Side-chain substitutions in a minibinder against a Bacillus RNase A-like domain

The starting design is an 86-residue minibinder modelled against an RNase A-like domain-containing protein from Bacillus.

Target: MDRHIGKTNEELLQRLQKNKKIRASSSFTDRPTAEKVANETLTKYKKEIEEWLNSDIDDTLPLPYRGTEVIGRGVRRGSNEVKDMTNARIVLRKNEDGSFILTGYPTR

Starting design: EENFKNSSNMTTKEFARSAERFADYVERQKKKSLKKDLRKLRRLIRKMKKLKRDPDVEVDEYSDEYFDTLFKMIKLMLKIKRGLKQ

The predicted pose of the binder on its target:
Amino acid sequence: MDRHIGKTNEELLQRLQKNKKIRASSSFTDRPTAEKVANETLTKYKKEIEEWLNSDIDDTLPLPYRGTEVIGRGVRRGSNEVKDMTNARIVLRKNEDGSFILTGYPTR
Amino acid sequence: EENFKNSSNMTTKEFARSAERFADYVERQKKKSLKKDLRKLRRLIRKMKKLKRDPDVEVDEYSDEYFDTLFKMIKLMLKIKRGLKQ
């Protein structure tokens, strides 16, 4: 389910209306952009990921991406203004063979 | 590609209790070099307990403050684990 890839401004705003529990709605520009952000993030935190995988910590590992170019768009609850975004979060979860990307989305 | 029936909905309360047990274990080791980091970890645990909200919320719906705190906690726990091995 790609709720964070290629959404229109209307779709981003509708998600806030339909889900009163979330504080923001955002999506990457497209799938290639999301994949590039994910790959760069995993590369940057390779050592932390390996340590986390080898540990007994049983929780997700959220990794920040900080960039300088536009990689997506988002809107916060309380605003109608959808803004360009350069930062993101990639959230990893452990599985039997290592880890996988549980979710990812632009952030402020 | 993902296979997602793992426990993706762990509450902040469940993780905070696990982290607190770890902190108690670290304190019992009486390792002076870890005293400062242990204080930081306990502060982050208190913050994580305050961030507990709705356990039925999906992961991509958690707050930025929750994820920032979780990232800091995991990195610190890993640092402390390295310090315990020395």

The binder's third helix lies across target I57, L61 and P62, reaching from target R89 to E51. The acidic loop before it meets target R3, R15 and K21. All structures and binding outcomes here are computed, not measured. Each trial makes one substitution in the parent, the best design so far.

Problem 1. Does M to R at position 77, in the third helix, improve or worsen predicted binding?

Solution. Neither; it looks neutral. R77 keeps methionine's contact with target I57 and adds a salt bridge to target D59, while binder F15 loses touch with D59. The changes may cancel, and M77 stays.

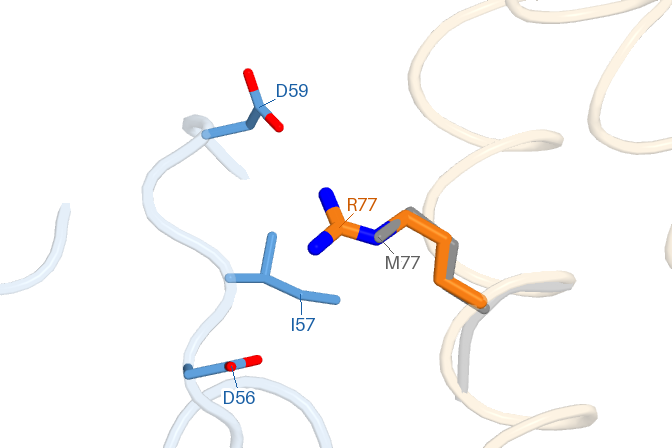
M to R at position 77 near target D56, I57 and D59, with the old side chain gray, the new one orange and target residues blue. Here and below, any dashes link polar atoms that lie close in one sampled model; the text counts only contacts that most of the models share.

Problem 2. Suppose the third helix carries F to M at position 71. Is the design a poorer binder?

Solution. Yes, it is predicted to be poorer. The ring rests against target Y45, P62, L63 and P64, whereas methionine reaches only P64. Binder L78 also loses target W52. A broad, flat side chain seems to cover this patch better, so F71 stays.

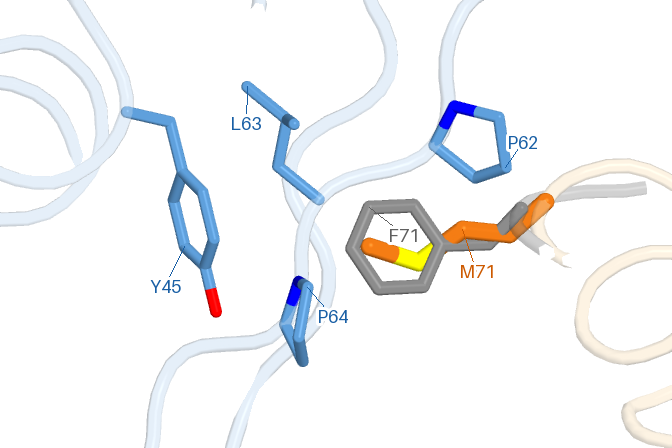
F to M at position 71, with target Y45, P62, L63 and P64.

Problem 3. With F to D at position 67, in the third helix, does the design bind more tightly or more loosely?

Solution. Far more loosely, by prediction. F67 lies against target P62, R89 and V91, but the aspartate variant has no reliable modelled placement. A small, charged group probably cannot replace that nonpolar cover. The parent stands.

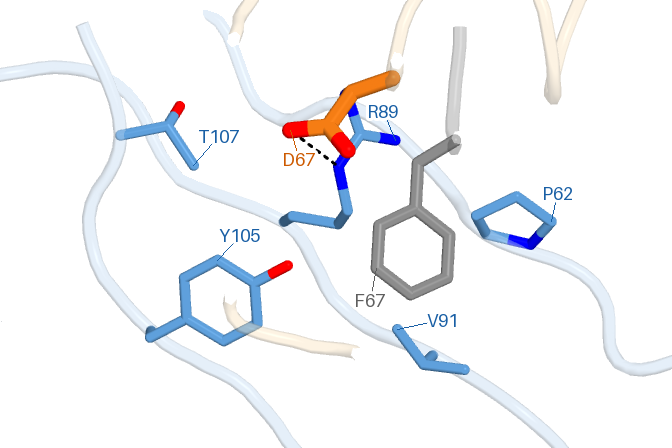
F to D at position 67, with target P62, R89 and V91.

Problem 4. Does I to K at position 74, in the middle of the third helix, make a stronger binder?

Solution. No, a much weaker one is predicted. I74 nestles against target I57 and L61; with lysine, the binder's position becomes uncertain. Burying a charge among these hydrophobic residues is likely to be costly, and I74 remains.

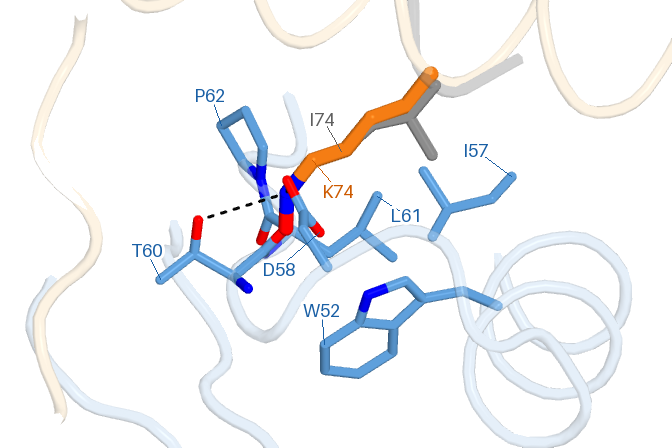
I to K at position 74, with target W52, I57 and L61.

Problem 5. What is the expected effect on binding of I to F at position 74?

Solution. Decline, and a large one. The ring keeps target I57 and L61 and adds W52, but neighbouring contacts shift, with binder F15 and L70 both leaving target D59. The site may be too tight for a ring. The substitution is dropped.

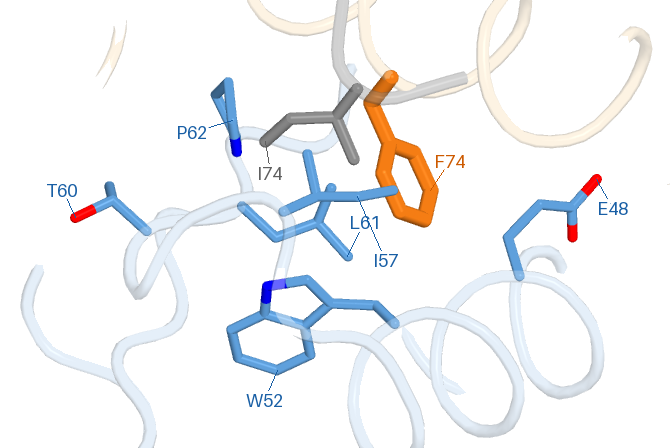
I to F at position 74, with target W52, I57 and L61.

Problem 6. Will F to M at position 15, in the first helix, let the binder engage the target more strongly?

Solution. No, about as strongly in the model. F15 touches target D59, while methionine makes no lasting contact, so that touch appears to contribute little. F15 stays.

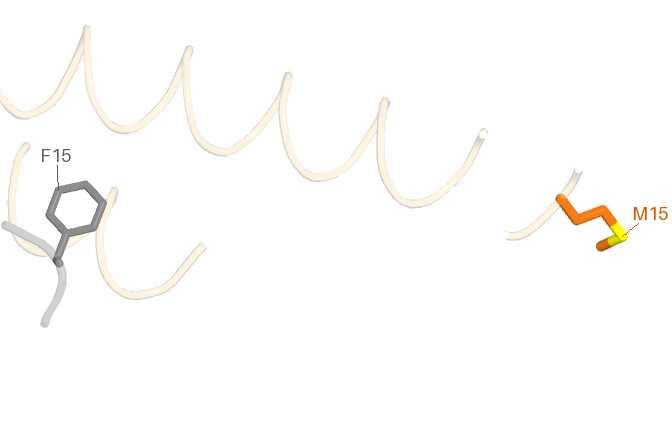
F to M at position 15, with the old binder laid onto the new pose and no target residue close enough to draw.

Problem 7. Does I to M at position 74 improve or worsen predicted binding?

Solution. It worsens it, though less than lysine or phenylalanine. Methionine touches target W52 and D58 as well as I57 and L61, while binder F15 and L70 again leave target D59. The compact, branched shape of isoleucine seems to matter more than extra reach, and it is retained.

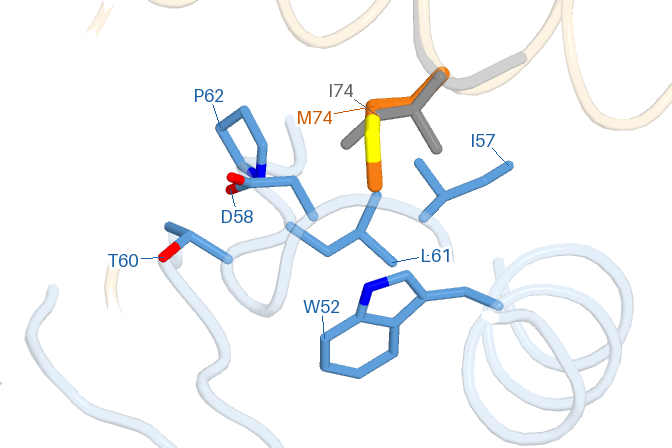
I to M at position 74, with target W52, I57, D58 and L61.

Problem 8. Suppose the binder's opening loop carries F to Y at position 4. Does binding suffer?

Solution. No, it is predicted to be about as good. Neither ring holds a steady target contact. Some contacts elsewhere lapse, including binder E61's salt bridge to target R15, at no evident cost. The parent is unchanged.

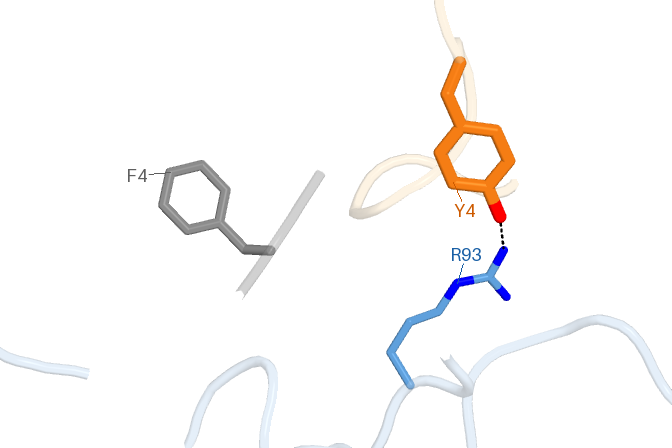
F to Y at position 4 near target R93, with the old binder laid onto the new pose.

Problem 9. With F to L at position 67, is binding tighter or looser than in the parent?

Solution. Tighter, by prediction. Leucine keeps target P62 and R89 but gives up V91, which binder V59 now touches. Binder K81 gains target I57, and binder F15 moves from target D59 to D58. A smaller hydrophobic residue may let the helix settle better, though several of these shifts also accompany phenylalanine at 74 and cannot alone explain the gain. This variant becomes the parent.

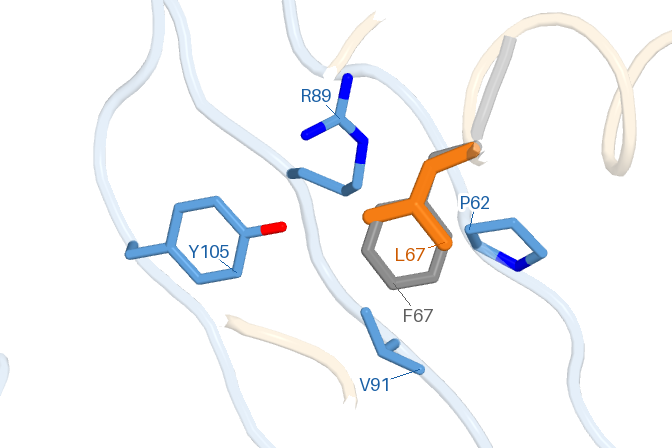
F to L at position 67, with target P62, R89 and V91.

Problem 10. Does V to P at position 59, in the acidic loop, make a stronger binder?

Solution. No, the two are predicted to be equivalent. Both residues touch target V91 and L102, suggesting that either small nonpolar side chain serves. V59 stays.

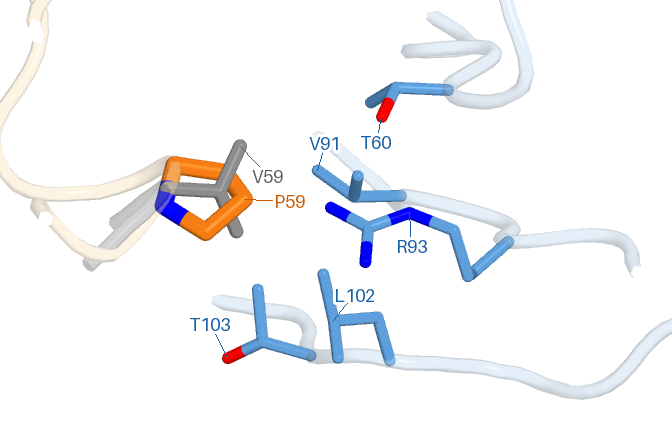
V to P at position 59, with target V91 and L102.

Problem 11. What is the expected effect on binding of L to Q at position 78, in the third helix?

Solution. Decline, and a steep one. Leucine lies against target E51, W52 and I57. Glutamine keeps E51 and forms a hydrogen bond to the backbone of target E48, but loses W52 and I57, and binder K81 and R82 lose packing too. The bond apparently cannot repay the lost hydrophobic contact, so L78 stays.

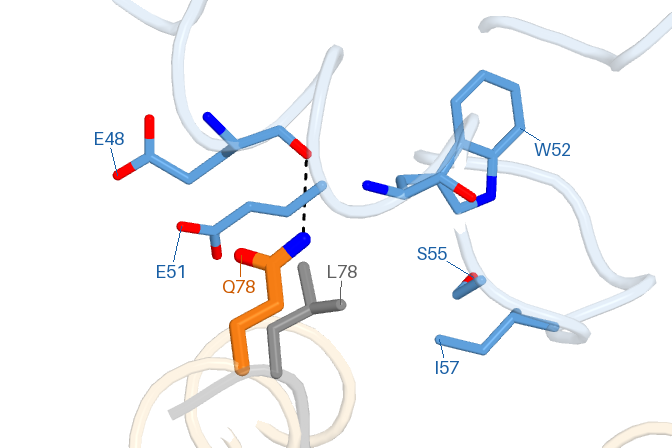
L to Q at position 78, with target E48, E51, W52 and I57.

Problem 12. Will K to M at position 75, in the third helix, let the binder engage the target more strongly?

Solution. Yes, more strongly in the model. Lysine only grazes target E48, despite their opposite charges, whereas methionine settles against it. The gain plausibly comes from covering the nonpolar stem of the glutamate. The new parent carries both L67 and M75.

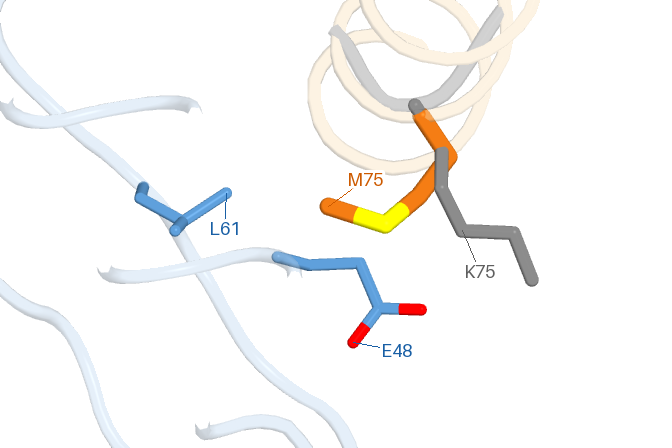
K to M at position 75, with target E48 and L61.

Problem 13. Does E to N at position 61, in the acidic loop, improve or worsen predicted binding?

Solution. Neither. Asparagine still touches target I22 but loses the hydrogen bond to target N19, which therefore seems dispensable. E61 stays.

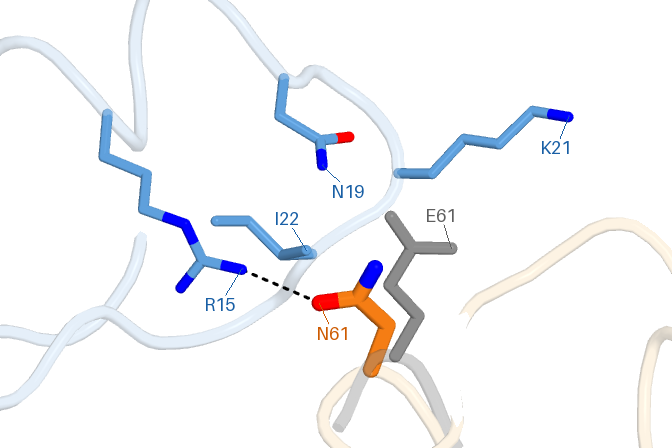
E to N at position 61, with target N19 and I22.

Problem 14. Suppose the opening loop carries N to S at position 9. Is the design a poorer binder?

Solution. No, it is expected to be about as good. N9 has a backbone hydrogen bond with target D59, which serine merely brushes. Little seems to depend on that bond, and the parent stands.

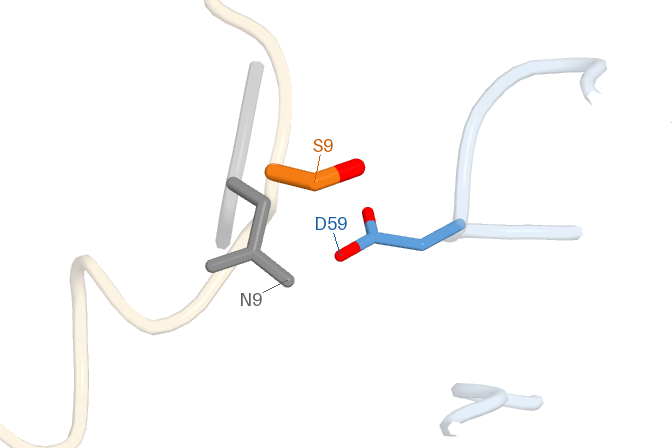
N to S at position 9, with target D59.

Problem 15. With L to D at position 67, does the design bind more tightly or more loosely?

Solution. More loosely, by prediction. In this parent, aspartate keeps target P62 and R89, adding a salt bridge to R89 and a hydrogen bond to target Y105, while binder L78 loses target E48. As in trial 3, the site seems to prefer a nonpolar residue, perhaps because the new bonds do not offset stripping water from the charge. L67 stays.

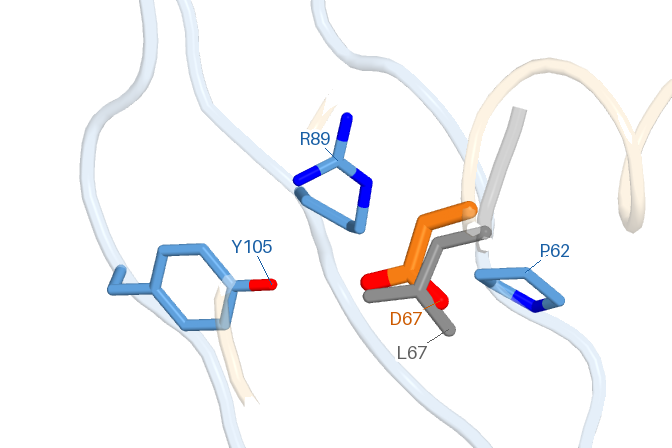
L to D at position 67, with target P62, R89 and Y105.

Problem 16. Does L to K at position 70, in the third helix, make a stronger binder?

Solution. No, an equivalent one is predicted. Leucine touches target D58, T60 and P62; lysine gives up T60 but forms a salt bridge to D58. Binder D60 meanwhile loses its bridge to target R3. Gains and losses may balance, and L70 remains.

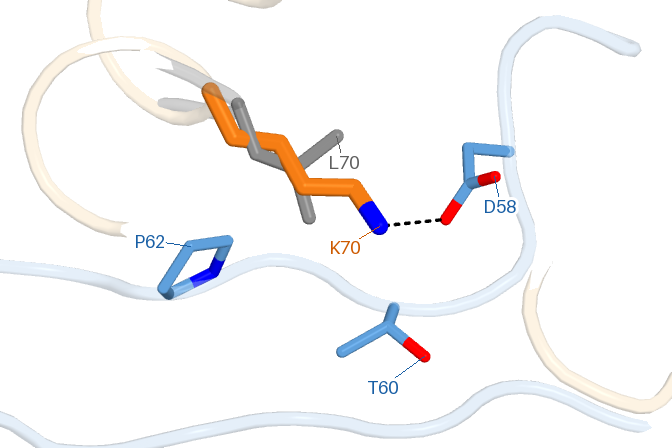
L to K at position 70, with target D58, T60 and P62.

Problem 17. What is the expected effect on binding of R to Y at position 82, late in the third helix?

Solution. Decline. Arginine forms a salt bridge with target E51, though it lies near the like charge of target K47. Tyrosine still touches E51 but has no bridge, and binder K81 loses target I57. The attraction probably outweighs the repulsion, so R82 stays.

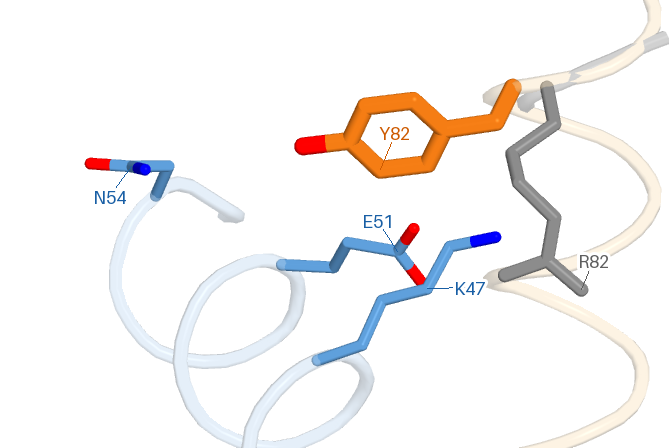
R to Y at position 82, with target K47 and E51.

Problem 18. Will M to Y at position 10, in the opening loop, let the binder engage the target more strongly?

Solution. No, about as strongly in the model. Both side chains rest against target D58, and the ring finds no new partner. M10 stays.

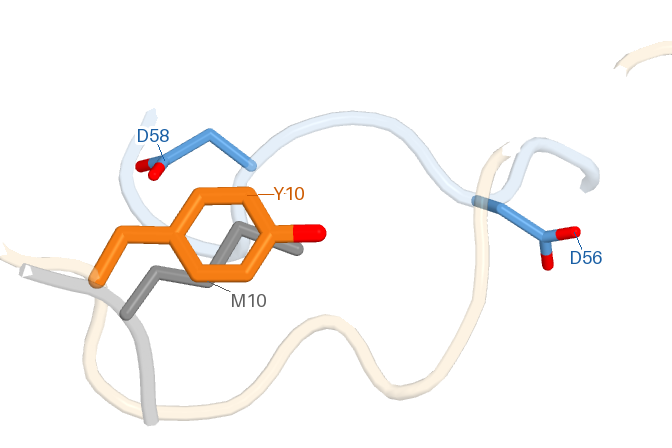
M to Y at position 10, with target D56 and D58.

The best design overall carries F to L at position 67 and K to M at position 75. Its interface is modelled with confidence, and it is predicted to bind far better than the starting design.

Final design: EENFKNSSNMTTKEFARSAERFADYVERQKKKSLKKDLRKLRRLIRKMKKLKRDPDVEVDEYSDEYLDTLFKMIMLMLKIKRGLKQ

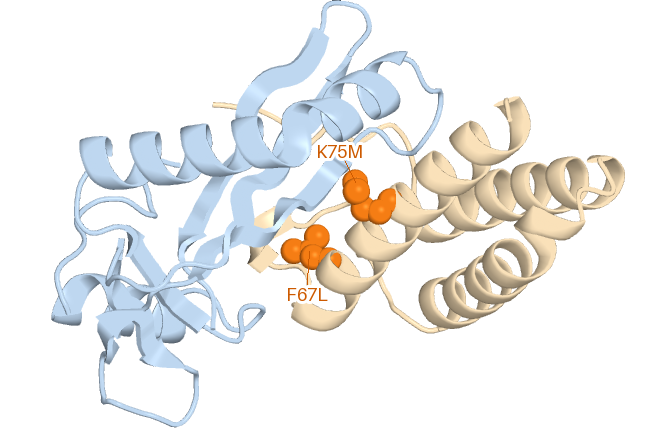
The final complex, with the target pale blue, the binder pale orange and the side chains that differ from the start as orange spheres.

For this target, the predictions favor a well-fitted hydrophobic face on the binder's third helix. That means leucine at 67 against target P62 and R89, phenylalanine at 71 over target Y45 and P62 to P64, isoleucine at 74 against target I57 and L61, methionine at 75 on target E48, and leucine at 78 against target W52 and I57. They also favor arginine at 82, paired with target E51.

Binder positions 4, 9, 10, 15, 59, 61, 70 and 77 tolerate the substitutions tried, without predicted gain. The salt bridges from binder D60, D64 and D68 to target arginines are present in the final model, but these positions are untested. The predictions argue against charge at 67 or 74, longer or bulkier residues at 74, a polar residue at 78, and losing the ring at 71 or the charge at 82. Added contacts and polar bonds are no assurance of better predicted binding when they come at the expense of hydrophobic fit.